Designing a nanobody against a papain-family peptidase

The target is a chordate peptidase C1A papain C-terminal domain-containing protein, possibly just one domain of it: MEQAFAYIKDNGGIDTEECYPYRAEVLQRAVGTIGPISVSIDASLASFRHYSHGVYDDPKCSPIKENHGVLAVGYGSSNGSDYWLVKNSWGTEWGMEGYIMMSRNKHNHCGIATAAVYPVV

The starting nanobody is: QVQLQESGGGLEQAGDSLRLSCAASGLTSSIFNRGWFRQAPGKEREFVAYIDSDGSNTYYTNSVKGRFTISRDNAKNTVYLQMNSLKPEDTAVYYCARTVFTYGPRSPELYDYWGQGTQVTVSS

Predicted structure:
Amino acid sequence: MEQAFAYIKDNGGIDTEECYPYRAEVLQRAVGTIGPISVSIDASLASFRHYSHGVYDDPKCSPIKENHGVLAVGYGSSNGSDYWLVKNSWGTEWGMEGYIMMSRNKHNHCGIATAAVYPVV
Amino acid sequence: QVQLQESGGGLEQAGDSLRLSCAASGLTSSIFNRGWFRQAPGKEREFVAYIDSDGSNTYYTNSVKGRFTISRDNAKNTVYLQMNSLKPEDTAVYYCARTVFTYGPRSPELYDYWGQGTQVTVSS
């Protein structure tokens, strides 16, 4: 399956196994240098459940609700929109082969950077 | 299911140019990252070039920088490797591959789909 979760000890205050509110910069560095990172998001909206393609950006998606665990595997930009590439657990028929591009650098969209679990070194 | 097919290999002389193509099929192939690897007889498969999903970031192994260019045409689900100033040491089977990860673009174990390979032979 996908890679096991990895943890990073950061001088900015991430404790062992515990999740702290996280800045997008630390998550981006971890995803780009360490590997897949476990995150929690607001997946409660119908727009998320019926996602099919493109960069997901629903202004109703909560930056503080954390109701669904997923895996941030990459990041990039598409047509000027920054995104996280996220692996969901709803099968390969959902989204783009089971993946979703979620807005990045847009006010912690869906709370993706809030409860990231980083490796402890 | 994703399938990758390389084409464009052949016999060239040192100093010549050649363009390899890698067509992808399957559902949303154009949204993922692609790489080129090569394997010479008796050697391990080695990284050549990487391109992310929209072409904004590319990486090359040192021995091909300035000579090879990776590009992609997402409307055709195709990735290209333009190989200029070919050298005999470029002789290998060239493979294209796909990865979902941003991390480790040079690591073949992180690529989940591979083409069949196309032979490039460069004589001196």

The target site comprises a helix end and loop (Val31 to Pro36), strands (Val73 to Gly76, Tyr83, Leu85, Tyr99, Met101) and loops bearing His53, Met96 and Glu97. Numbering runs sequentially along each chain, without an antibody scheme. All structures and binding effects here are computed, not measured.

Every swap is in the binder. Each variant is built on and compared with the baseline, the best design so far.

Problem: Do alanine in place of Asn33 and arginine in place of Tyr103 compromise binding?

Solution: Yes, predicted binding falls sharply. Tyr103 in CDR3 rests against target Gly32 through Gly35, while Asn33 in CDR1 has no steady partner. The variant cannot be placed reliably, so its contacts are unknown.

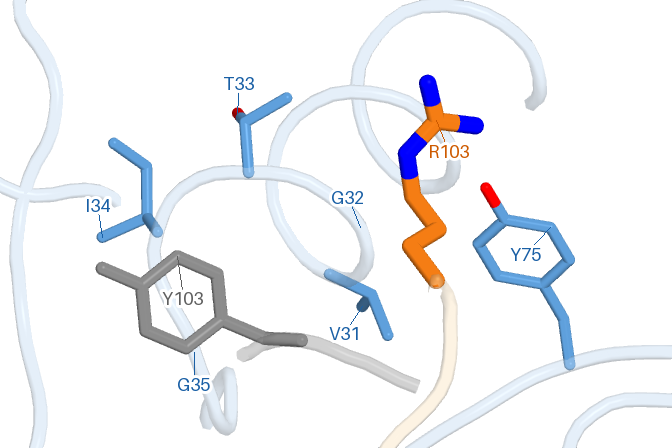
Arginine (orange) in place of Tyr103 (gray), overlaid on the baseline pose near target Val31 to Gly35 (blue). Dashes in these pictures mark polar contacts in a single prediction; the text counts only contacts that most of the models share.

Problem: With tyrosine in place of Asp54 and lysine in place of Tyr103, is affinity gained or lost?

Solution: Much predicted affinity is lost. Asp54 in CDR2 touches target Ser77. Added bulk there, or losing the ring at 103, might explain why no dependable pose emerges.

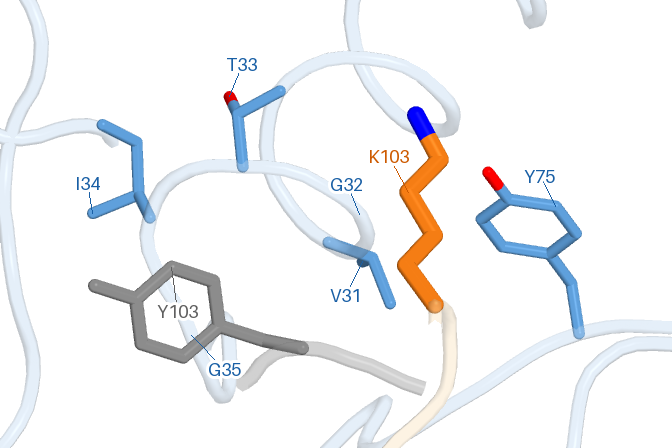
Lysine in place of Tyr103, overlaid on the baseline pose near target Val31 to Gly35.

Problem: Suppose we put arginine in place of Thr99, tyrosine in place of Phe101 and arginine in place of Tyr103. What happens?

Solution: Modelled binding weakens. Phe101 lies against target Pro36 and Val73, whereas Thr99 makes no lasting contact. An uncertain pose leaves the effect of these CDR3 swaps unexplained.

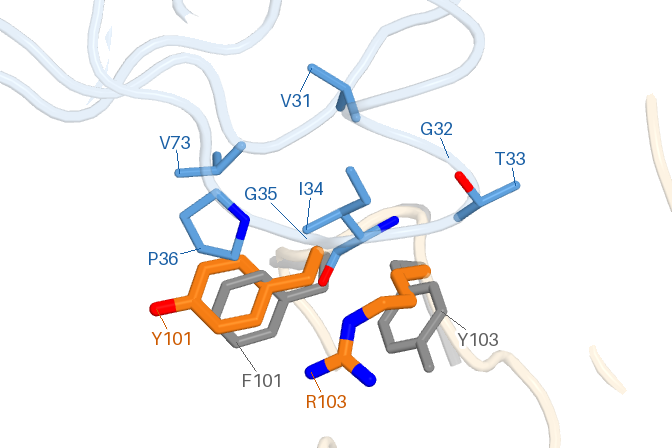
The Tyr101 and Arg103 swaps beside target Val31 to Pro36 and Val73.

Problem: Does tyrosine in place of Arg98 compromise binding?

Solution: Yes, severely, in the prediction. Arg98 in CDR3 forms a salt bridge with target Glu97. Neutral tyrosine cannot supply that charge, probably explaining why the variant finds no convincing placement.

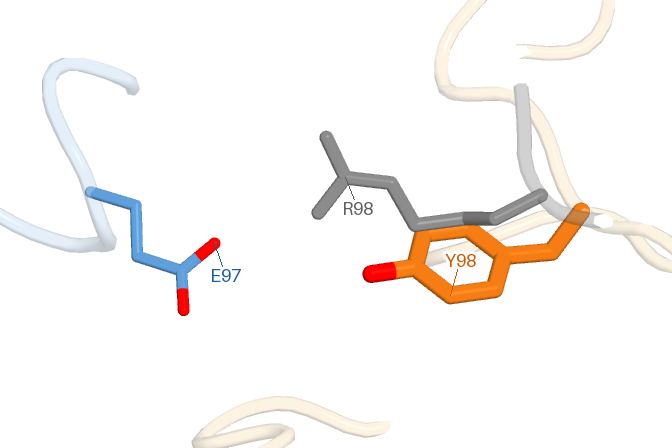
Tyrosine in place of Arg98 beside target Glu97.

Problem: Does isoleucine in place of Tyr103 gain or lose affinity?

Solution: It loses predicted affinity. The pose becomes unreliable, perhaps because a short, branched chain cannot cover target Gly32 through Gly35 as the ring does.

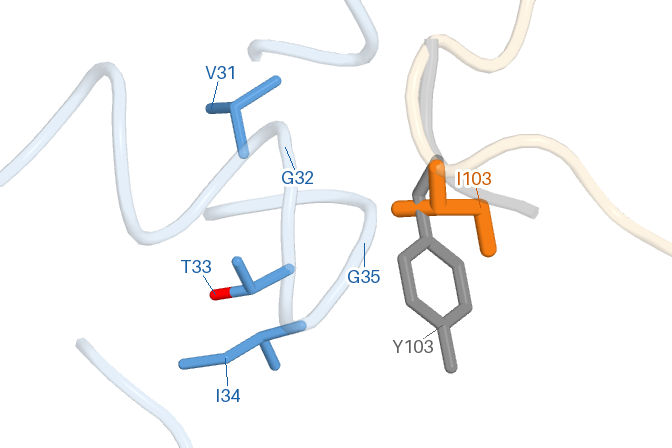
Isoleucine in place of Tyr103 beside target Val31 to Gly35.

Problem: Suppose we introduce tryptophan in place of Ser53, serine in place of Thr102 and phenylalanine in place of Tyr103. What follows?

Solution: Binding is expected to weaken. Ser53 hydrogen-bonds to target Tyr83, and Thr102 to the backbone of target Val73 and Tyr75. Without a trustworthy pose, we cannot tell which bonds survive.

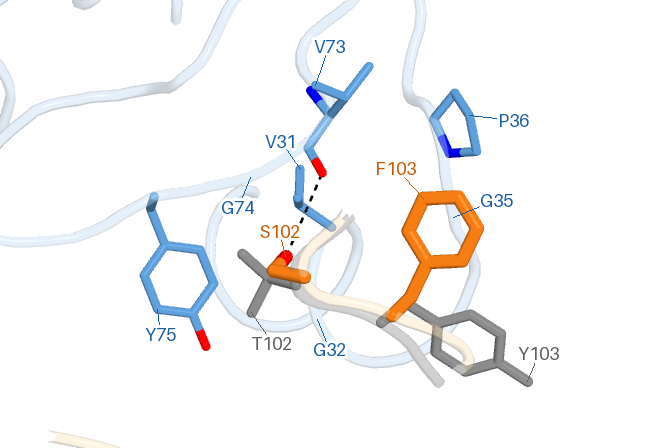
The Ser102 and Phe103 swaps beside target Gly32, Gly35 and Val73 to Tyr75.

Problem: Do serine in place of Gly26, arginine in place of Tyr103 and serine in place of Pro105 compromise binding?

Solution: Yes, computed binding declines. Only Tyr103 among these consistently touches the target, and the new pose is doubtful. Replacing glycine and proline may alter loop shape. The starting design remains the baseline.

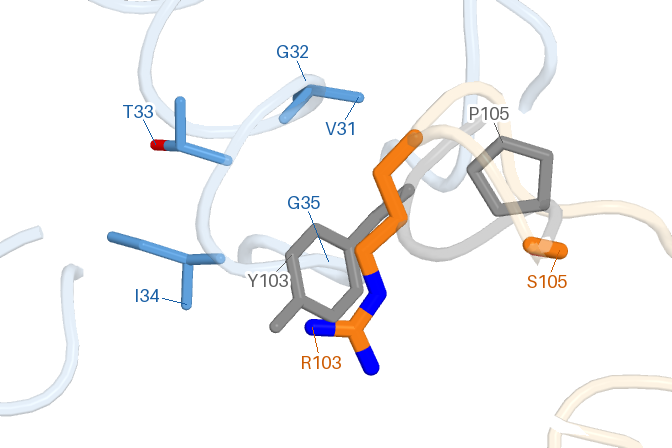
The Arg103 and Ser105 swaps with target Val31 to Gly35.

Problem: With tyrosine in place of Phe101, arginine in place of Tyr103 and glutamate in place of Leu110, is affinity gained or lost?

Solution: Predicted affinity rises, and all three swaps enter the baseline. Tyr101 still meets target Pro36 and Val73. Arg103 covers target Gly32 through Gly35 and adds a hydrogen bond to the Ile34 backbone; arginine generally suits the exposed carbonyls at a helix end. Binder Phe32 loses touch with target Glu97 and Tyr99.

Yet the same swaps at 101 and 103 fare poorly alongside Arg99, so context matters. Glu110 has no steady target contact, but might help indirectly.

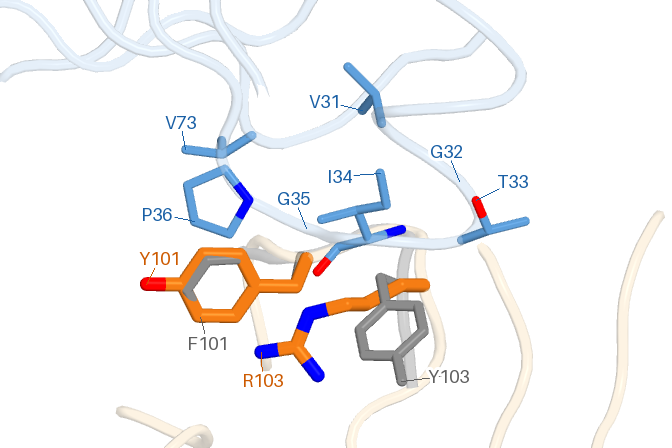
The Tyr101 and Arg103 swaps beside target Val31 to Pro36 and Val73.

Problem: Suppose we put serine in place of Gly26 and arginine in place of Thr99. What happens?

Solution: Modelled binding weakens. Neither position engages the target before or after, suggesting an indirect effect. Thr102 loses its bond to target Tyr75 and Arg103 leaves target Gly32, although Phe32 regains target Tyr99 and Asp54 bonds to the backbone of target Ser77.

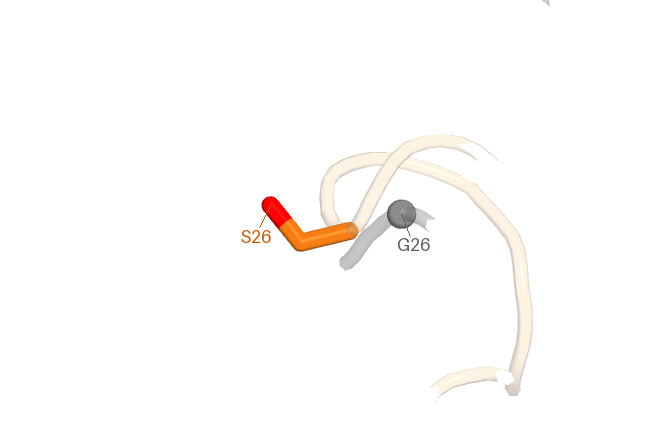
Serine in place of Gly26, with no target residue near enough to draw.

Problem: Do glutamate in place of Phe32, alanine in place of Val100 and isoleucine in place of Thr102 compromise binding?

Solution: Yes, the predicted loss is large. Phe32 contacts target Leu85, and Val100 target Val73 and Tyr99. No reliable pose remains, plausibly because the swaps bring charge to a hydrophobic patch, shrink its cover and remove threonine's hydroxyl.

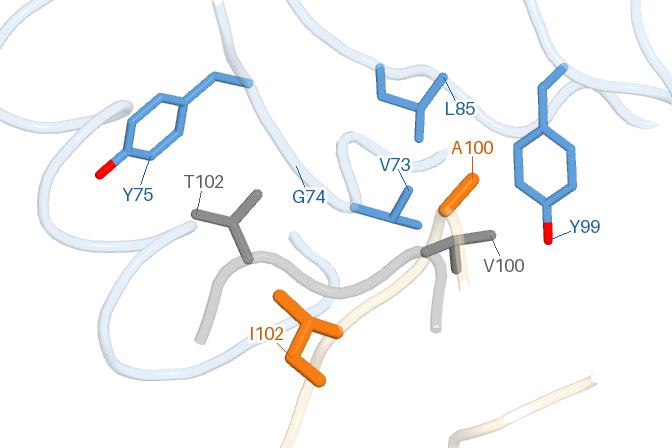
The Ala100 and Ile102 swaps, overlaid on the baseline pose near target Val73 to Tyr75, Leu85 and Tyr99.

Problem: With valine in place of Ser53, glutamine in place of Arg98 and asparagine in place of Tyr101, does affinity rise or fall?

Solution: Computed affinity falls steeply. Ser53 only grazes the target, so likelier causes are the missing charge opposite target Glu97 and the missing ring on target Pro36 and Val73. The variant's placement is unresolved.

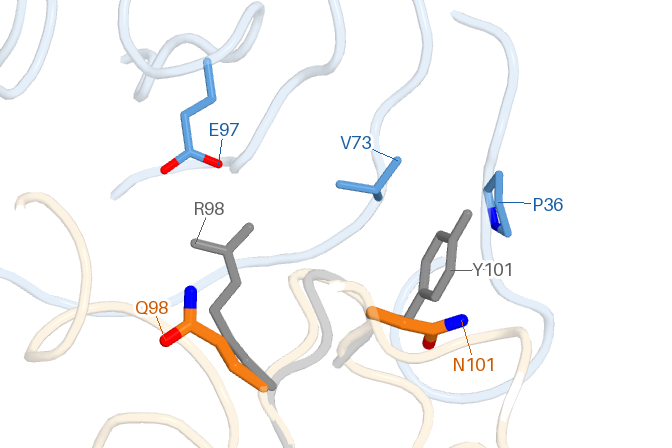
The Gln98 and Asn101 swaps, overlaid on the baseline pose near target Pro36, Val73 and Glu97.

Problem: Suppose we introduce proline in place of Gly104. How does binding respond?

Solution: It is predicted to improve, and Pro104 joins the baseline. Glycine has no steady contact, and proline merely brushes target Gly32. The benefit may instead come from stiffening CDR3 beside Arg103.

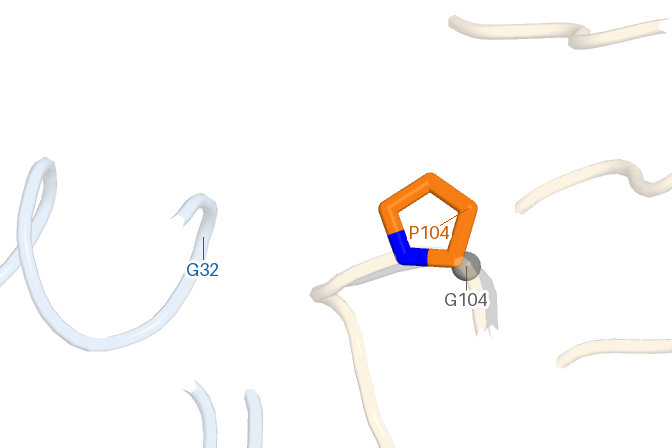
Proline in place of Gly104 beside target Gly32.

Problem: Do methionine in place of Thr28, isoleucine in place of Val100 and serine in place of Thr102 compromise binding?

Solution: Yes, modelled binding is far weaker. Met28 keeps threonine's contact with target Met96, which binder Ile31 loses. Ile100 retains target Tyr99 but loses Val73, suggesting a poorer fit. Ser102 preserves the hydrogen bonds, and Arg103 even gains a backbone bond to target Val31.

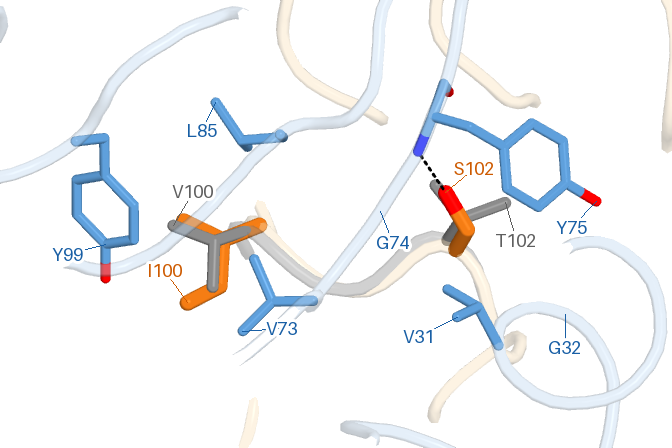
The Ile100 and Ser102 swaps beside target Val73 to Tyr75, Leu85 and Tyr99.

Problem: With isoleucine in place of Ser53, phenylalanine in place of Tyr101 and glutamine in place of Tyr113, is affinity gained or lost?

Solution: Predicted affinity drops greatly. Ile53 sits more firmly on target Tyr83, Phe101 keeps the ring contacts, and Gln113 gives up a faint touch on target Glu97. Thr102 slips off target Gly74 and Arg103 off target Gly32. These modest shifts identify no single cause.

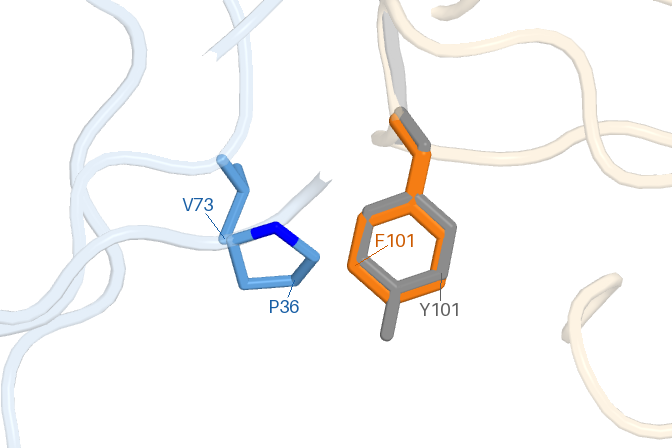
Phenylalanine in place of Tyr101 beside target Pro36 and Val73.

Problem: Suppose we put phenylalanine in place of Ile31 and lysine in place of Arg98. What follows?

Solution: Binding is expected to weaken. Phe31 keeps target Met101 but trades Met96 for Ser78. Lys98 scarcely reaches target Glu97, suggesting that the salt bridge needs arginine's length and shape as well as its charge, though either swap could cause the decline.

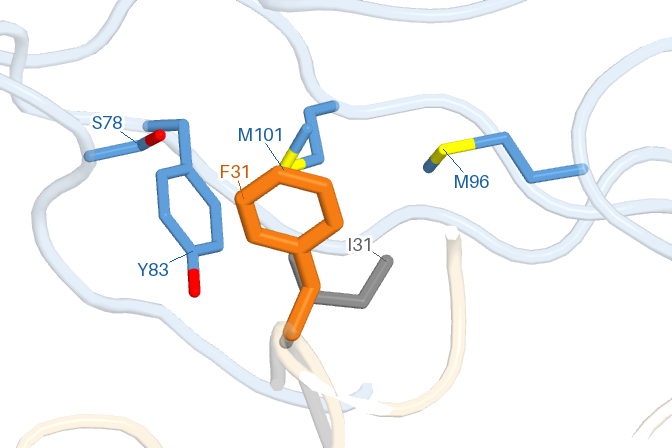
Phenylalanine in place of Ile31 among target Ser78, Tyr83, Met96 and Met101.

Problem: Do phenylalanine in place of Tyr101, serine in place of Thr102 and phenylalanine in place of Arg103 compromise binding?

Solution: Yes, computed binding suffers heavily. Phe101 holds its contacts, but Ser102 loses target Gly74. Phe103 reaches only target Gly32 and Thr33, and its side chain cannot hydrogen-bond to the Ile34 backbone. Both losses may contribute.

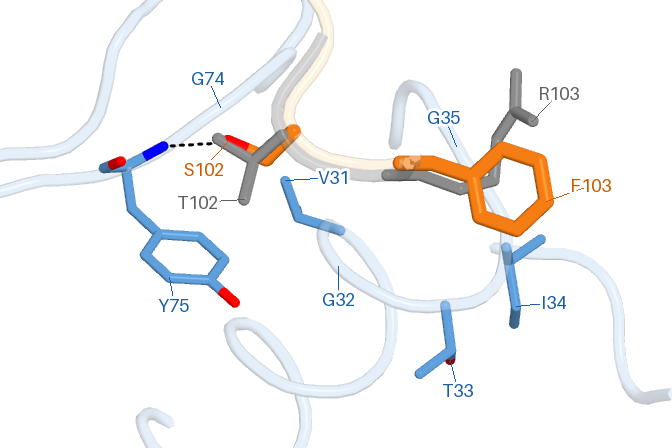
The Ser102 and Phe103 swaps beside target Val31 to Gly35, Gly74 and Tyr75.

Problem: With methionine in place of Thr28 and leucine in place of Phe32, does affinity rise or fall?

Solution: Predicted affinity rises greatly, and both CDR1 swaps are kept. Where threonine meets only target Met96, methionine also reaches Glu97 and Tyr99. Leu32 just skims target Leu85, and binder Ile31 leaves target Met96. Since Met28 also appears in a much weaker variant, the smaller leucine may be giving it room, but neither swap is tested alone.

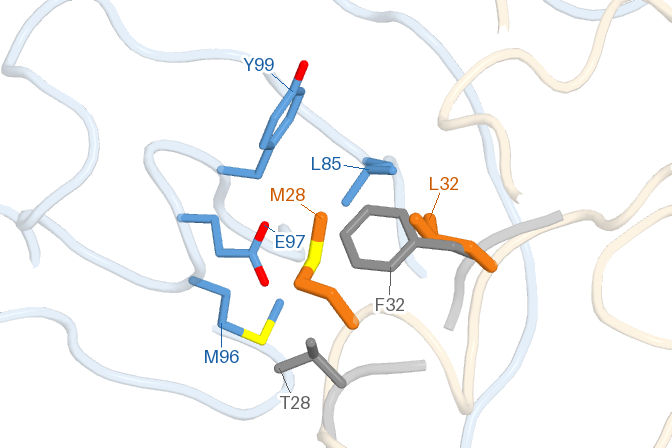
The Met28 and Leu32 swaps beside target Leu85, Met96, Glu97 and Tyr99.

The best design overall carries Met28, Leu32, Tyr101, Arg103, Pro104 and Glu110, and is predicted to bind far better than the start, with a confidently modelled interface: QVQLQESGGGLEQAGDSLRLSCAASGLMSSILNRGWFRQAPGKEREFVAYIDSDGSNTYYTNSVKGRFTISRDNAKNTVYLQMNSLKPEDTAVYYCARTVYTRPPRSPEEYDYWGQGTQVTVSS

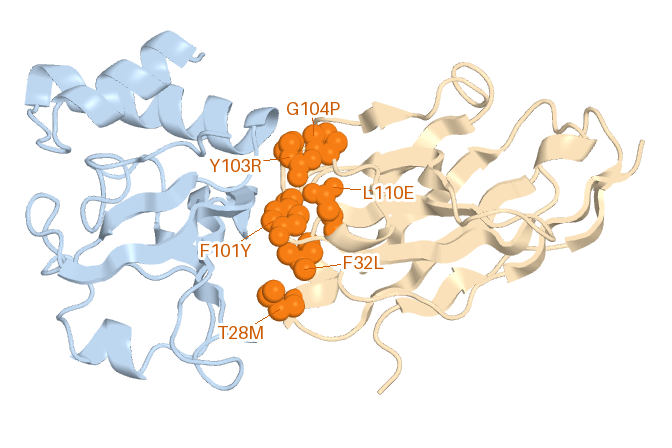
The final complex, with the target pale blue, the binder pale orange and changed side chains as orange spheres.

For this target, the predictions favor a CDR3 with arginine at 98 to pair with target Glu97, compact valine at 100 against target Val73, Leu85 and Tyr99, and an aromatic ring at 101 on target Pro36 and Val73. They favor threonine at 102 bonding along the target strand, then arginine at 103 reaching the backbone of target Ile34 (successful only alongside Tyr101 and Glu110), and rigid proline at 104. In CDR1 they favor hydrophobic side chains: Leu27 on target His53, Ile31 on target Met101, and Met28, accompanied by Leu32, across target Met96, Glu97 and Tyr99.

They argue against replacing Arg98 or putting isoleucine at 103. From combined swaps only, they also discourage arginine at 99, resizing Val100 and replacing Thr102, even with serine.